Biochemist: The target is a carrier domain-containing protein from Streptomyces, with this sequence: MTAPTTAPGDLTDAVLDIVRGKFEAPQDSTATTPYEDMEFDSLVLLELAVHLSKVYGVEIGDDEILEASNVAETARLLSAKGARLAR

The starting minibinder is: DNDEGLSPEERRLRAADRRTIARAKELAQGKLRDLRRAFREARSRRERREVRRKLRRVIKRIERFIRTFDLEGDPEWMEIYREAIDLLRAN

Structural biologist: All the structures and effects on binding here are computed, not measured.

Biochemist: With the starting design as the baseline, what does R23V/F65Y do?

Structural biologist: Predicted affinity is far lower. In the baseline, binder Arg23 on helix 1 lies against target Leu46 and forms a salt bridge with Asp62, while binder Phe65 on helix 2 rests on target Leu43 and Glu47. Valine cannot make that bridge, but the variant has no reliable pose, and neither swap can be blamed alone.

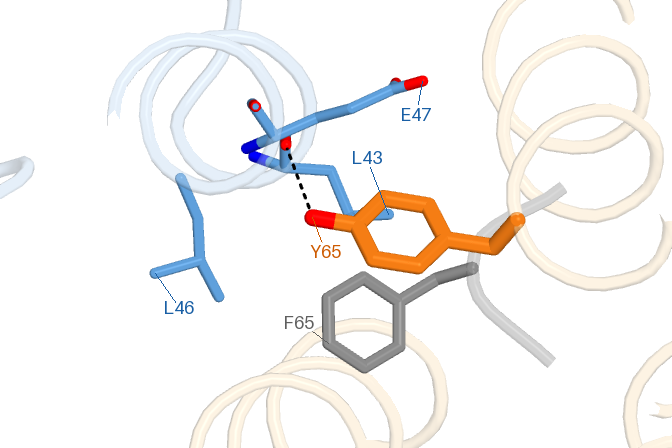
The F65Y swap near target Leu43, Leu46 and Glu47, with the old side chain gray, the new one orange and target residues blue. Here and below, any dashes link polar atoms that lie close in one sampled model; a bond that most other predictions lack is treated as absent in the text.

Biochemist: What about F69I, further along helix 2?

Structural biologist: It underperforms in silico. Binder Phe69 touches target Val50, and the shorter, branched isoleucine may not reach as far as the ring. That is an inference, since the variant cannot be placed with confidence.

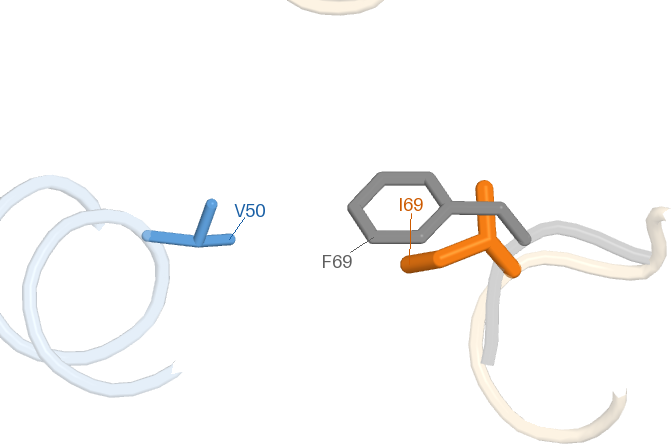
F69I beside target Val50, with the variant laid onto the baseline's pose.

Biochemist: And V58R, on the same helix?

Structural biologist: It is predicted to bind worse. Binder Val58 only grazes target Asp41. Arginine might seem a natural partner for that acid, but no dependable pose emerges, so the contacts leave the decline unexplained.

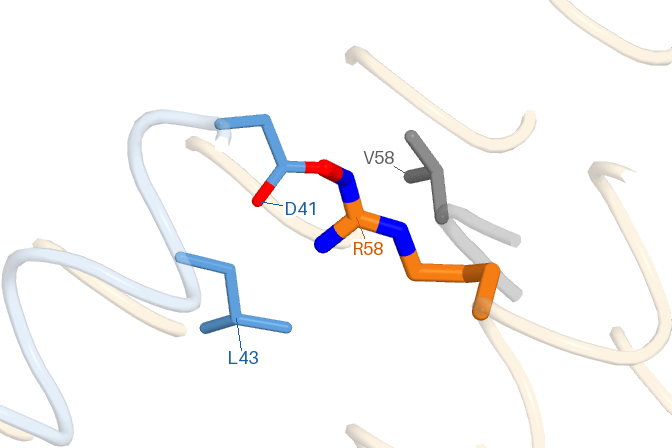
V58R with target Asp41 and Leu43.

Biochemist: R61K keeps the positive charge. How does it fare?

Structural biologist: Predicted affinity decreases sharply. Binder Arg61, on helix 2, hydrogen-bonds to the backbone of target Glu39, lies against Asp41 and Val44, and forms a salt bridge with Asp41. The lysine variant's pose is uncertain, but charge alone appears insufficient. Arginine's reach and broad, flat guanidinium group may matter.

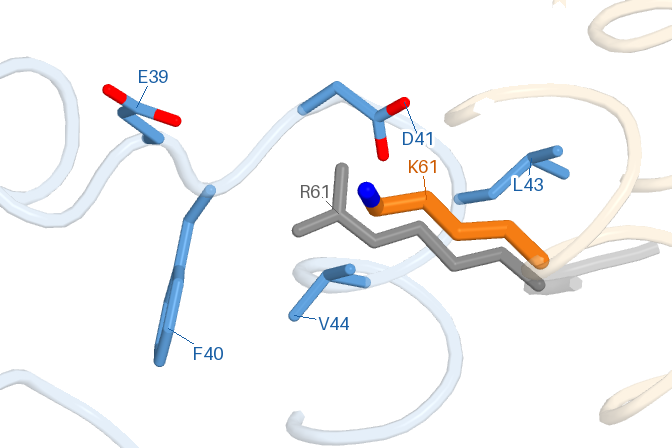
R61K among target Glu39, Phe40, Asp41, Leu43 and Val44.

Biochemist: What happens one helical turn earlier, with R57N?

Structural biologist: Predicted affinity is about the same, so the baseline stays. Binder Arg57 pairs with target Glu39, whereas asparagine makes no lasting contact. Binder Arg61 also moves its hydrogen bond from the backbone of target Glu39 to that of target Phe23, and loses its bridge to Asp41. These polar links seem dispensable or replaceable.

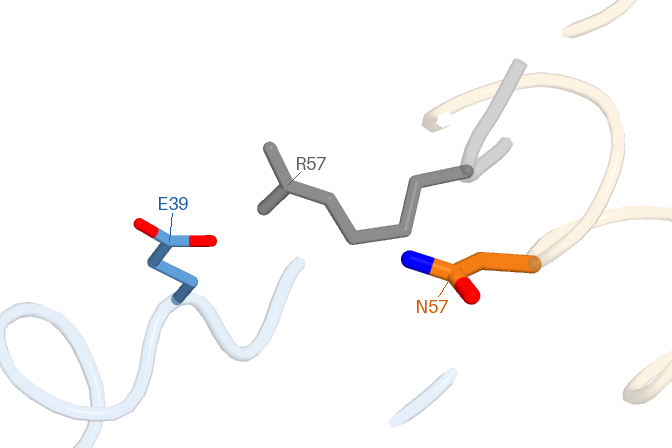
R57N next to target Glu39.

Biochemist: Over on helix 1, what does T20I do?

Structural biologist: It leaves predicted affinity essentially unchanged and is not kept. Binder Thr20 sits against target Leu46 and Val50, and isoleucine does the same. Both side chains branch at the beta carbon, and making this one more hydrophobic brings no evident gain.

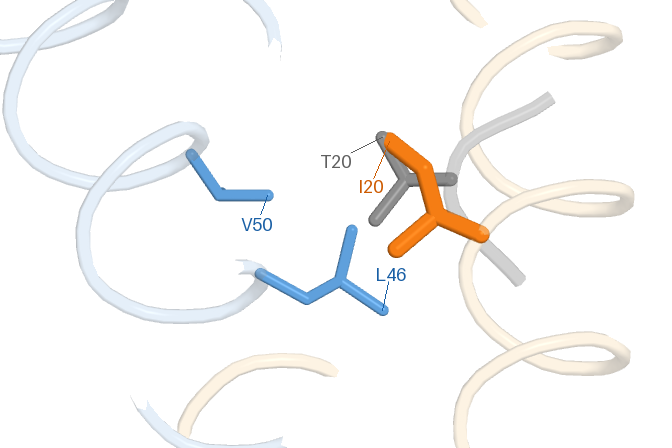
T20I with target Leu46 and Val50.

Biochemist: How about K31Y/R53I?

Structural biologist: The pair underperforms in silico. Binder Lys31 on helix 1 just brushes target Asp41, and binder Arg53 on helix 2 forms a salt bridge with target Glu39. Losing that charge pair or fitting in a bulky ring could be costly, but the swaps come together and yield no trustworthy pose.

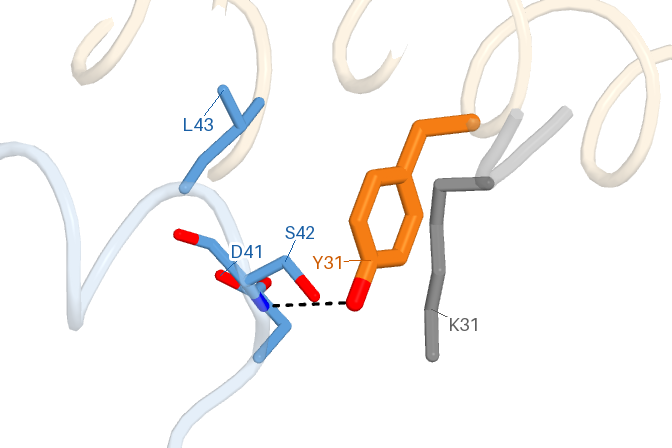
K31Y near target Asp41, Ser42 and Leu43.

Biochemist: Back at position 20, what about T20L?

Structural biologist: Predicted affinity is lower. It is unclear whether leucine keeps the contacts of binder Thr20 with target Leu46 and Val50, because the complex is poorly defined. Since isoleucine is tolerated and has the same atoms, shape is the likelier issue: leucine branches one carbon further out.

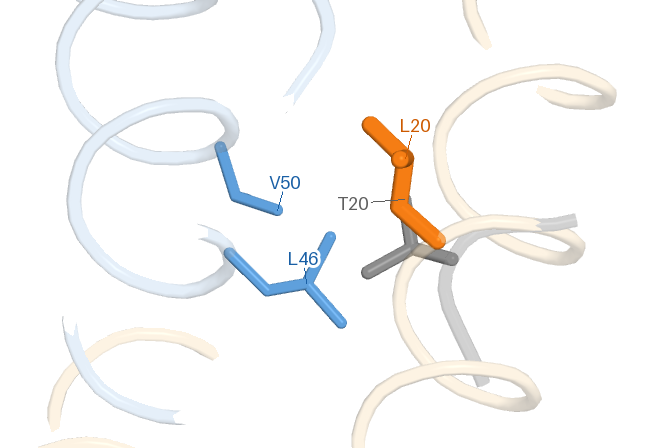
T20L beside target Leu46 and Val50.

Biochemist: A24I puts a larger side chain on helix 1. What follows?

Structural biologist: It performs on a par with the baseline in silico and is not carried forward. Binder Ala24 skims target Leu43 and Leu46, while isoleucine settles against Leu46 and the pose shifts. Binder Leu27 reaches target Leu43 and binder Lys31 bridges to target Asp41, but the polar links from binder Arg53, Arg57 and Arg61 to target Glu39 disappear. The gains and losses may cancel.

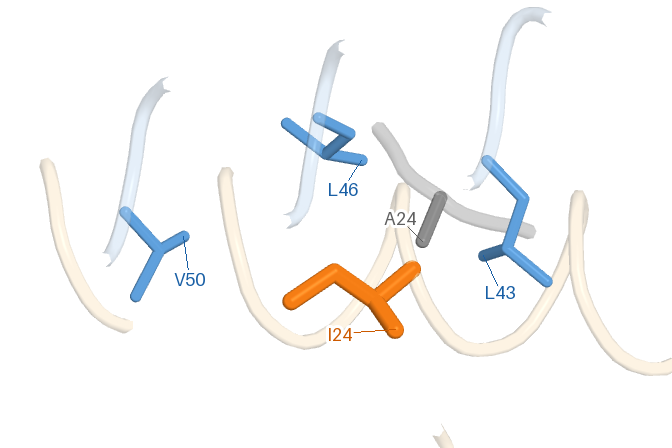
A24I with target Leu43, Leu46 and Val50.

Biochemist: What does R64K/F65Y give?

Structural biologist: It is predicted to bind better and becomes the baseline. On helix 2, binder Lys64 keeps arginine's salt bridge with target Glu47. Binder Tyr65 retains the ring's contacts with target Leu43 and Glu47, adds Leu46, and hydrogen-bonds to the backbone of Leu43 and Glu47. Binder Leu27 also gains target Leu43, although binder Arg57 loses its bridge to target Glu39, and binder Arg61 its polar links to Glu39 and Asp41.

A hydroxyl anchoring the ring to the target's backbone is a plausible source of the gain, but neither swap is isolated. F65Y is also part of the much poorer R23V/F65Y, which shows how little a pair reveals about one member.

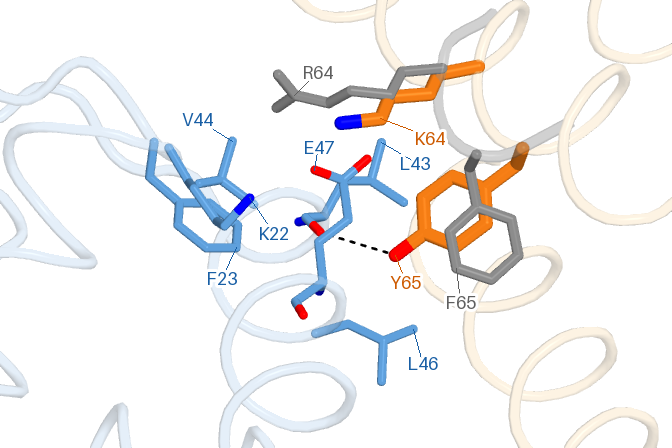
R64K/F65Y among target Lys22, Phe23, Leu43, Val44, Leu46 and Glu47.

Biochemist: From that baseline, how does L27F do?

Structural biologist: It underperforms in silico by a wide margin. Binder Leu27, on helix 1, nestles against target Ser42, Leu43 and Leu46. Phenylalanine is also hydrophobic, but its rigid ring may be too large for the space. There is no reliable pose to confirm that.

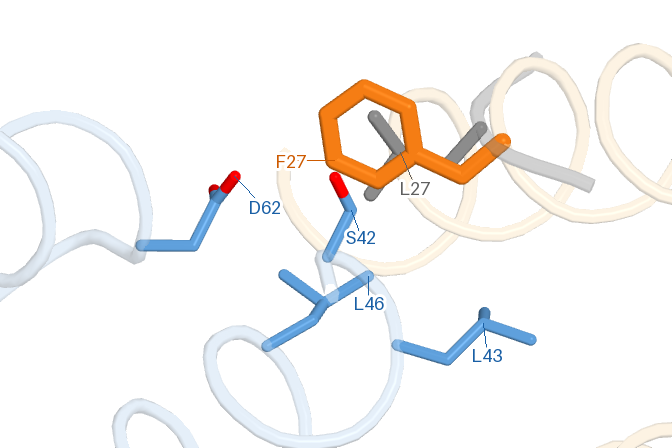
L27F near target Ser42, Leu43, Leu46 and Asp62.

Biochemist: And L27E at the same site?

Structural biologist: That variant is predicted to bind far worse, again without a clear pose. It would put a negative charge where binder Leu27 meets target Leu43 and Leu46, and taking a carboxylate out of water is costly. Together, these swaps suggest that the site needs both nonpolar character and a suitable size.

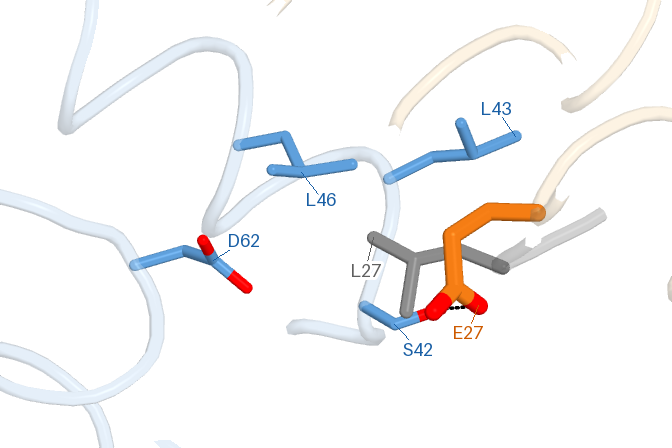
L27E near target Ser42, Leu43, Leu46 and Asp62.

Biochemist: What about K31L, a turn further along helix 1?

Structural biologist: Predicted affinity increases greatly, and this is the new baseline. Binder Lys31 lies against target Asp41 without forming a salt bridge. Leucine keeps that contact and adds target Leu43. It probably extends the hydrophobic surface beside binder Leu27, while removing a charge that was contributing little.

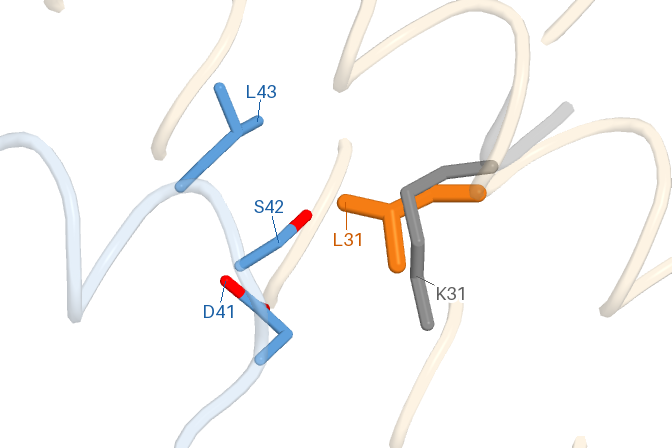
K31L with target Asp41, Ser42 and Leu43.

Biochemist: How does W77M, on helix 3, compare?

Structural biologist: It outperforms the baseline in silico and takes its place. Neither binder Trp77 nor the methionine makes a persistent contact with the target, and a salt bridge between binder Arg61 and target Glu47 is lost. The contacts do not explain the gain, though an indirect effect on how the binder's helices fit together is possible.

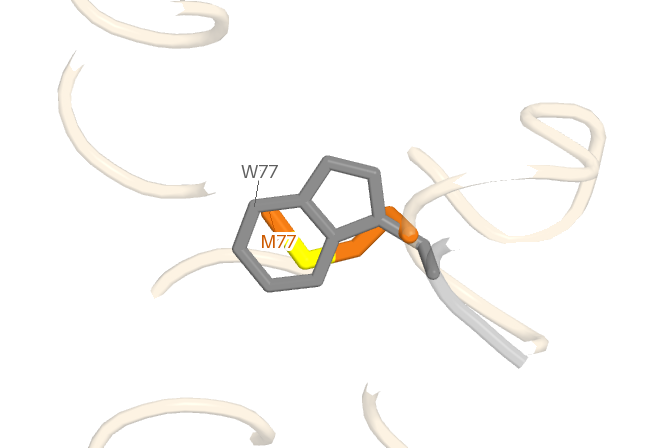
W77M, with no target residue close enough to be drawn.

Biochemist: What is the effect of R23L?

Structural biologist: Predicted affinity decreases. Binder Arg23 lies along target Leu46 and pairs its charge with target Asp62, whereas leucine keeps only Leu46. The salt bridge therefore seems useful, which also fits the result for R23V/F65Y. Arginine can serve both a nonpolar neighbor and an acid, using its hydrocarbon stem and charged tip.

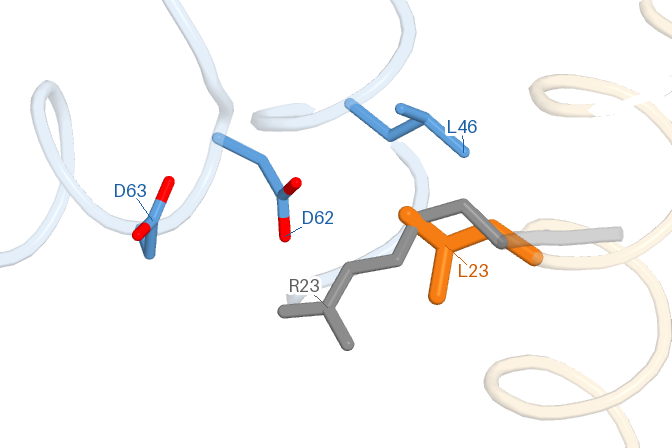
R23L beside target Leu46, Asp62 and Asp63.

Biochemist: And V58K/Y65V?

Structural biologist: Predicted affinity is much lower. Binder Lys58 forms a salt bridge with target Asp41, which valine hardly reached, and binder Phe69 gains contact with target Val50. But binder Val65 touches only target Glu47, giving up tyrosine's backbone hydrogen bonds and its packing against Leu43 and Leu46. Losing the tyrosine looks costly, though lysine may share the blame, given that V58R alone is unfavorable.

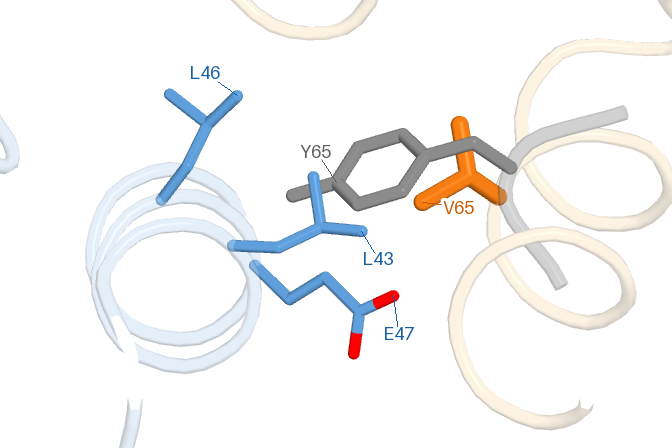
Y65V with target Leu43, Leu46 and Glu47.

Biochemist: What does L31H do?

Structural biologist: It is predicted to bind worse. Binder Leu31 contacts target Asp41 and Leu43. Histidine keeps Leu43, loses Asp41 and hydrogen-bonds to target Ser42, while binder Leu27 picks up Leu43. A new hydrogen bond need not be a net gain, since its partners must give up water. Leucine's nonpolar surface appears to suit this spot better than histidine or lysine.

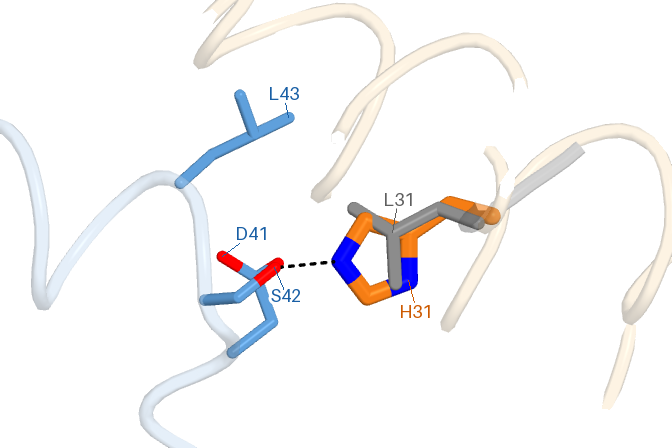
L31H near target Asp41, Ser42 and Leu43.

Biochemist: How about R61Y/Y65R?

Structural biologist: It underperforms heavily in silico. In the baseline, binder Arg61 rests on target Leu43 and Val44, while binder Tyr65 covers target Leu43 and Leu46 and bonds to the nearby backbone. Exchanging them preserves the composition but gives no convincing pose. Their placement seems to matter, although the effects of the swaps cannot be separated.

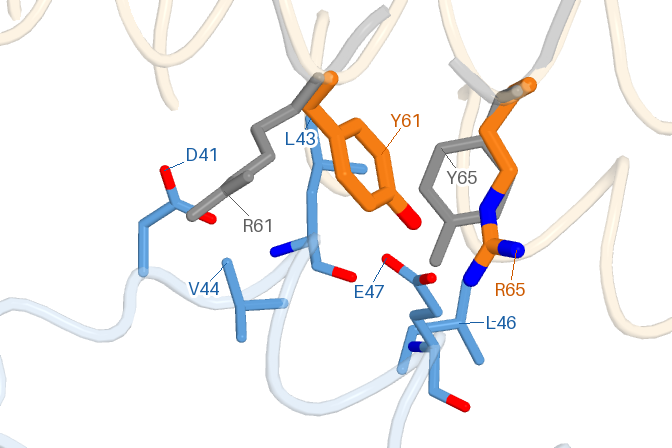
R61Y/Y65R laid onto the baseline's pose, with target Asp41, Leu43, Val44, Leu46 and Glu47.

Biochemist: What happens with T20L/R61L?

Structural biologist: Predicted affinity decreases steeply. Binder Leu20 touches target Leu46 and Val50, as threonine does. Binder Leu61 keeps target Leu43 but trades Val44 for Glu47. Although binder Leu27 gains target Leu43, binder Tyr65 loses its packing and hydrogen bond there, and binder Arg57 loses its bridge to target Glu39. T20L is unfavorable alone, and so is another replacement of Arg61, so both swaps may contribute.

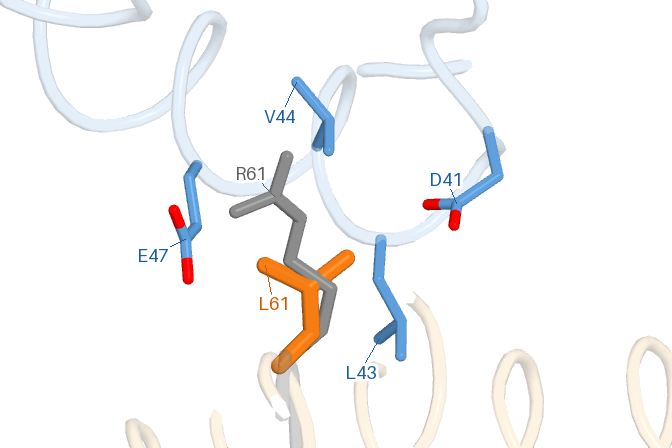
R61L among target Asp41, Leu43, Val44 and Glu47.

Biochemist: Which design comes out best overall?

Structural biologist: The one carrying K31L/R64K/F65Y/W77M, which is predicted to bind far better than the start and has a confidently modelled interface. Its sequence is: DNDEGLSPEERRLRAADRRTIARAKELAQGLLRDLRRAFREARSRRERREVRRKLRRVIKRIEKYIRTFDLEGDPEMMEIYREAIDLLRAN

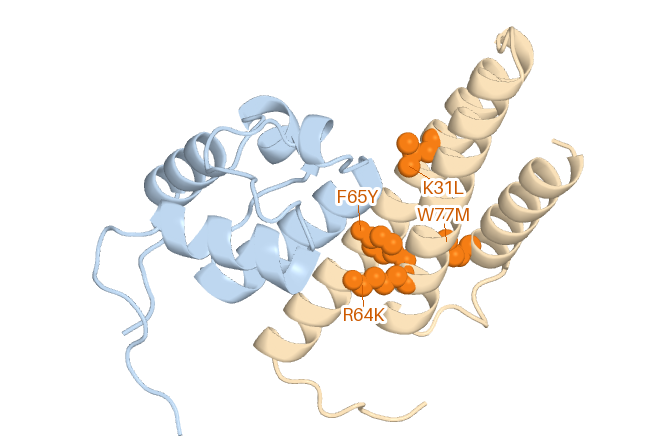
The whole final complex, with the target pale blue, the binder pale orange and the side chains that differ from the start as orange spheres.

Biochemist: So what does this target want from a binder?

Structural biologist: The predictions favor close-fitting nonpolar cover for the target's helical patch of Leu43, Val44, Leu46 and Val50. On binder helix 1, that means leucines at 27 and 31, and a beta-branched threonine or isoleucine at 20. On helix 2, they favor arginine at 61, along with the pairing of Lys64 and Tyr65, whose ring packs on the patch while it hydrogen-bonds to the target's backbone. Away from the interface, methionine is preferred to tryptophan at 77, for unclear reasons.

Around the patch, positive side chains meet the target's acids. Binder Arg23 with target Asp62 appears worth keeping, binder Lys64 meets target Glu47, and binder Arg53 and Arg57 meet target Glu39, though Arg57 is replaceable in the starting design.

Within the binder, the predictions disfavor a ring or an acid at 27, lysine or histidine at 31, leucine at 20 or 23, arginine at 58, lysine at 61 and isoleucine at 69. Variants that remove Tyr65 also fare badly, though always alongside another swap. Overall, they favor preserving the fit over the hydrophobic patch above adding a salt bridge or hydrogen bond at its edge.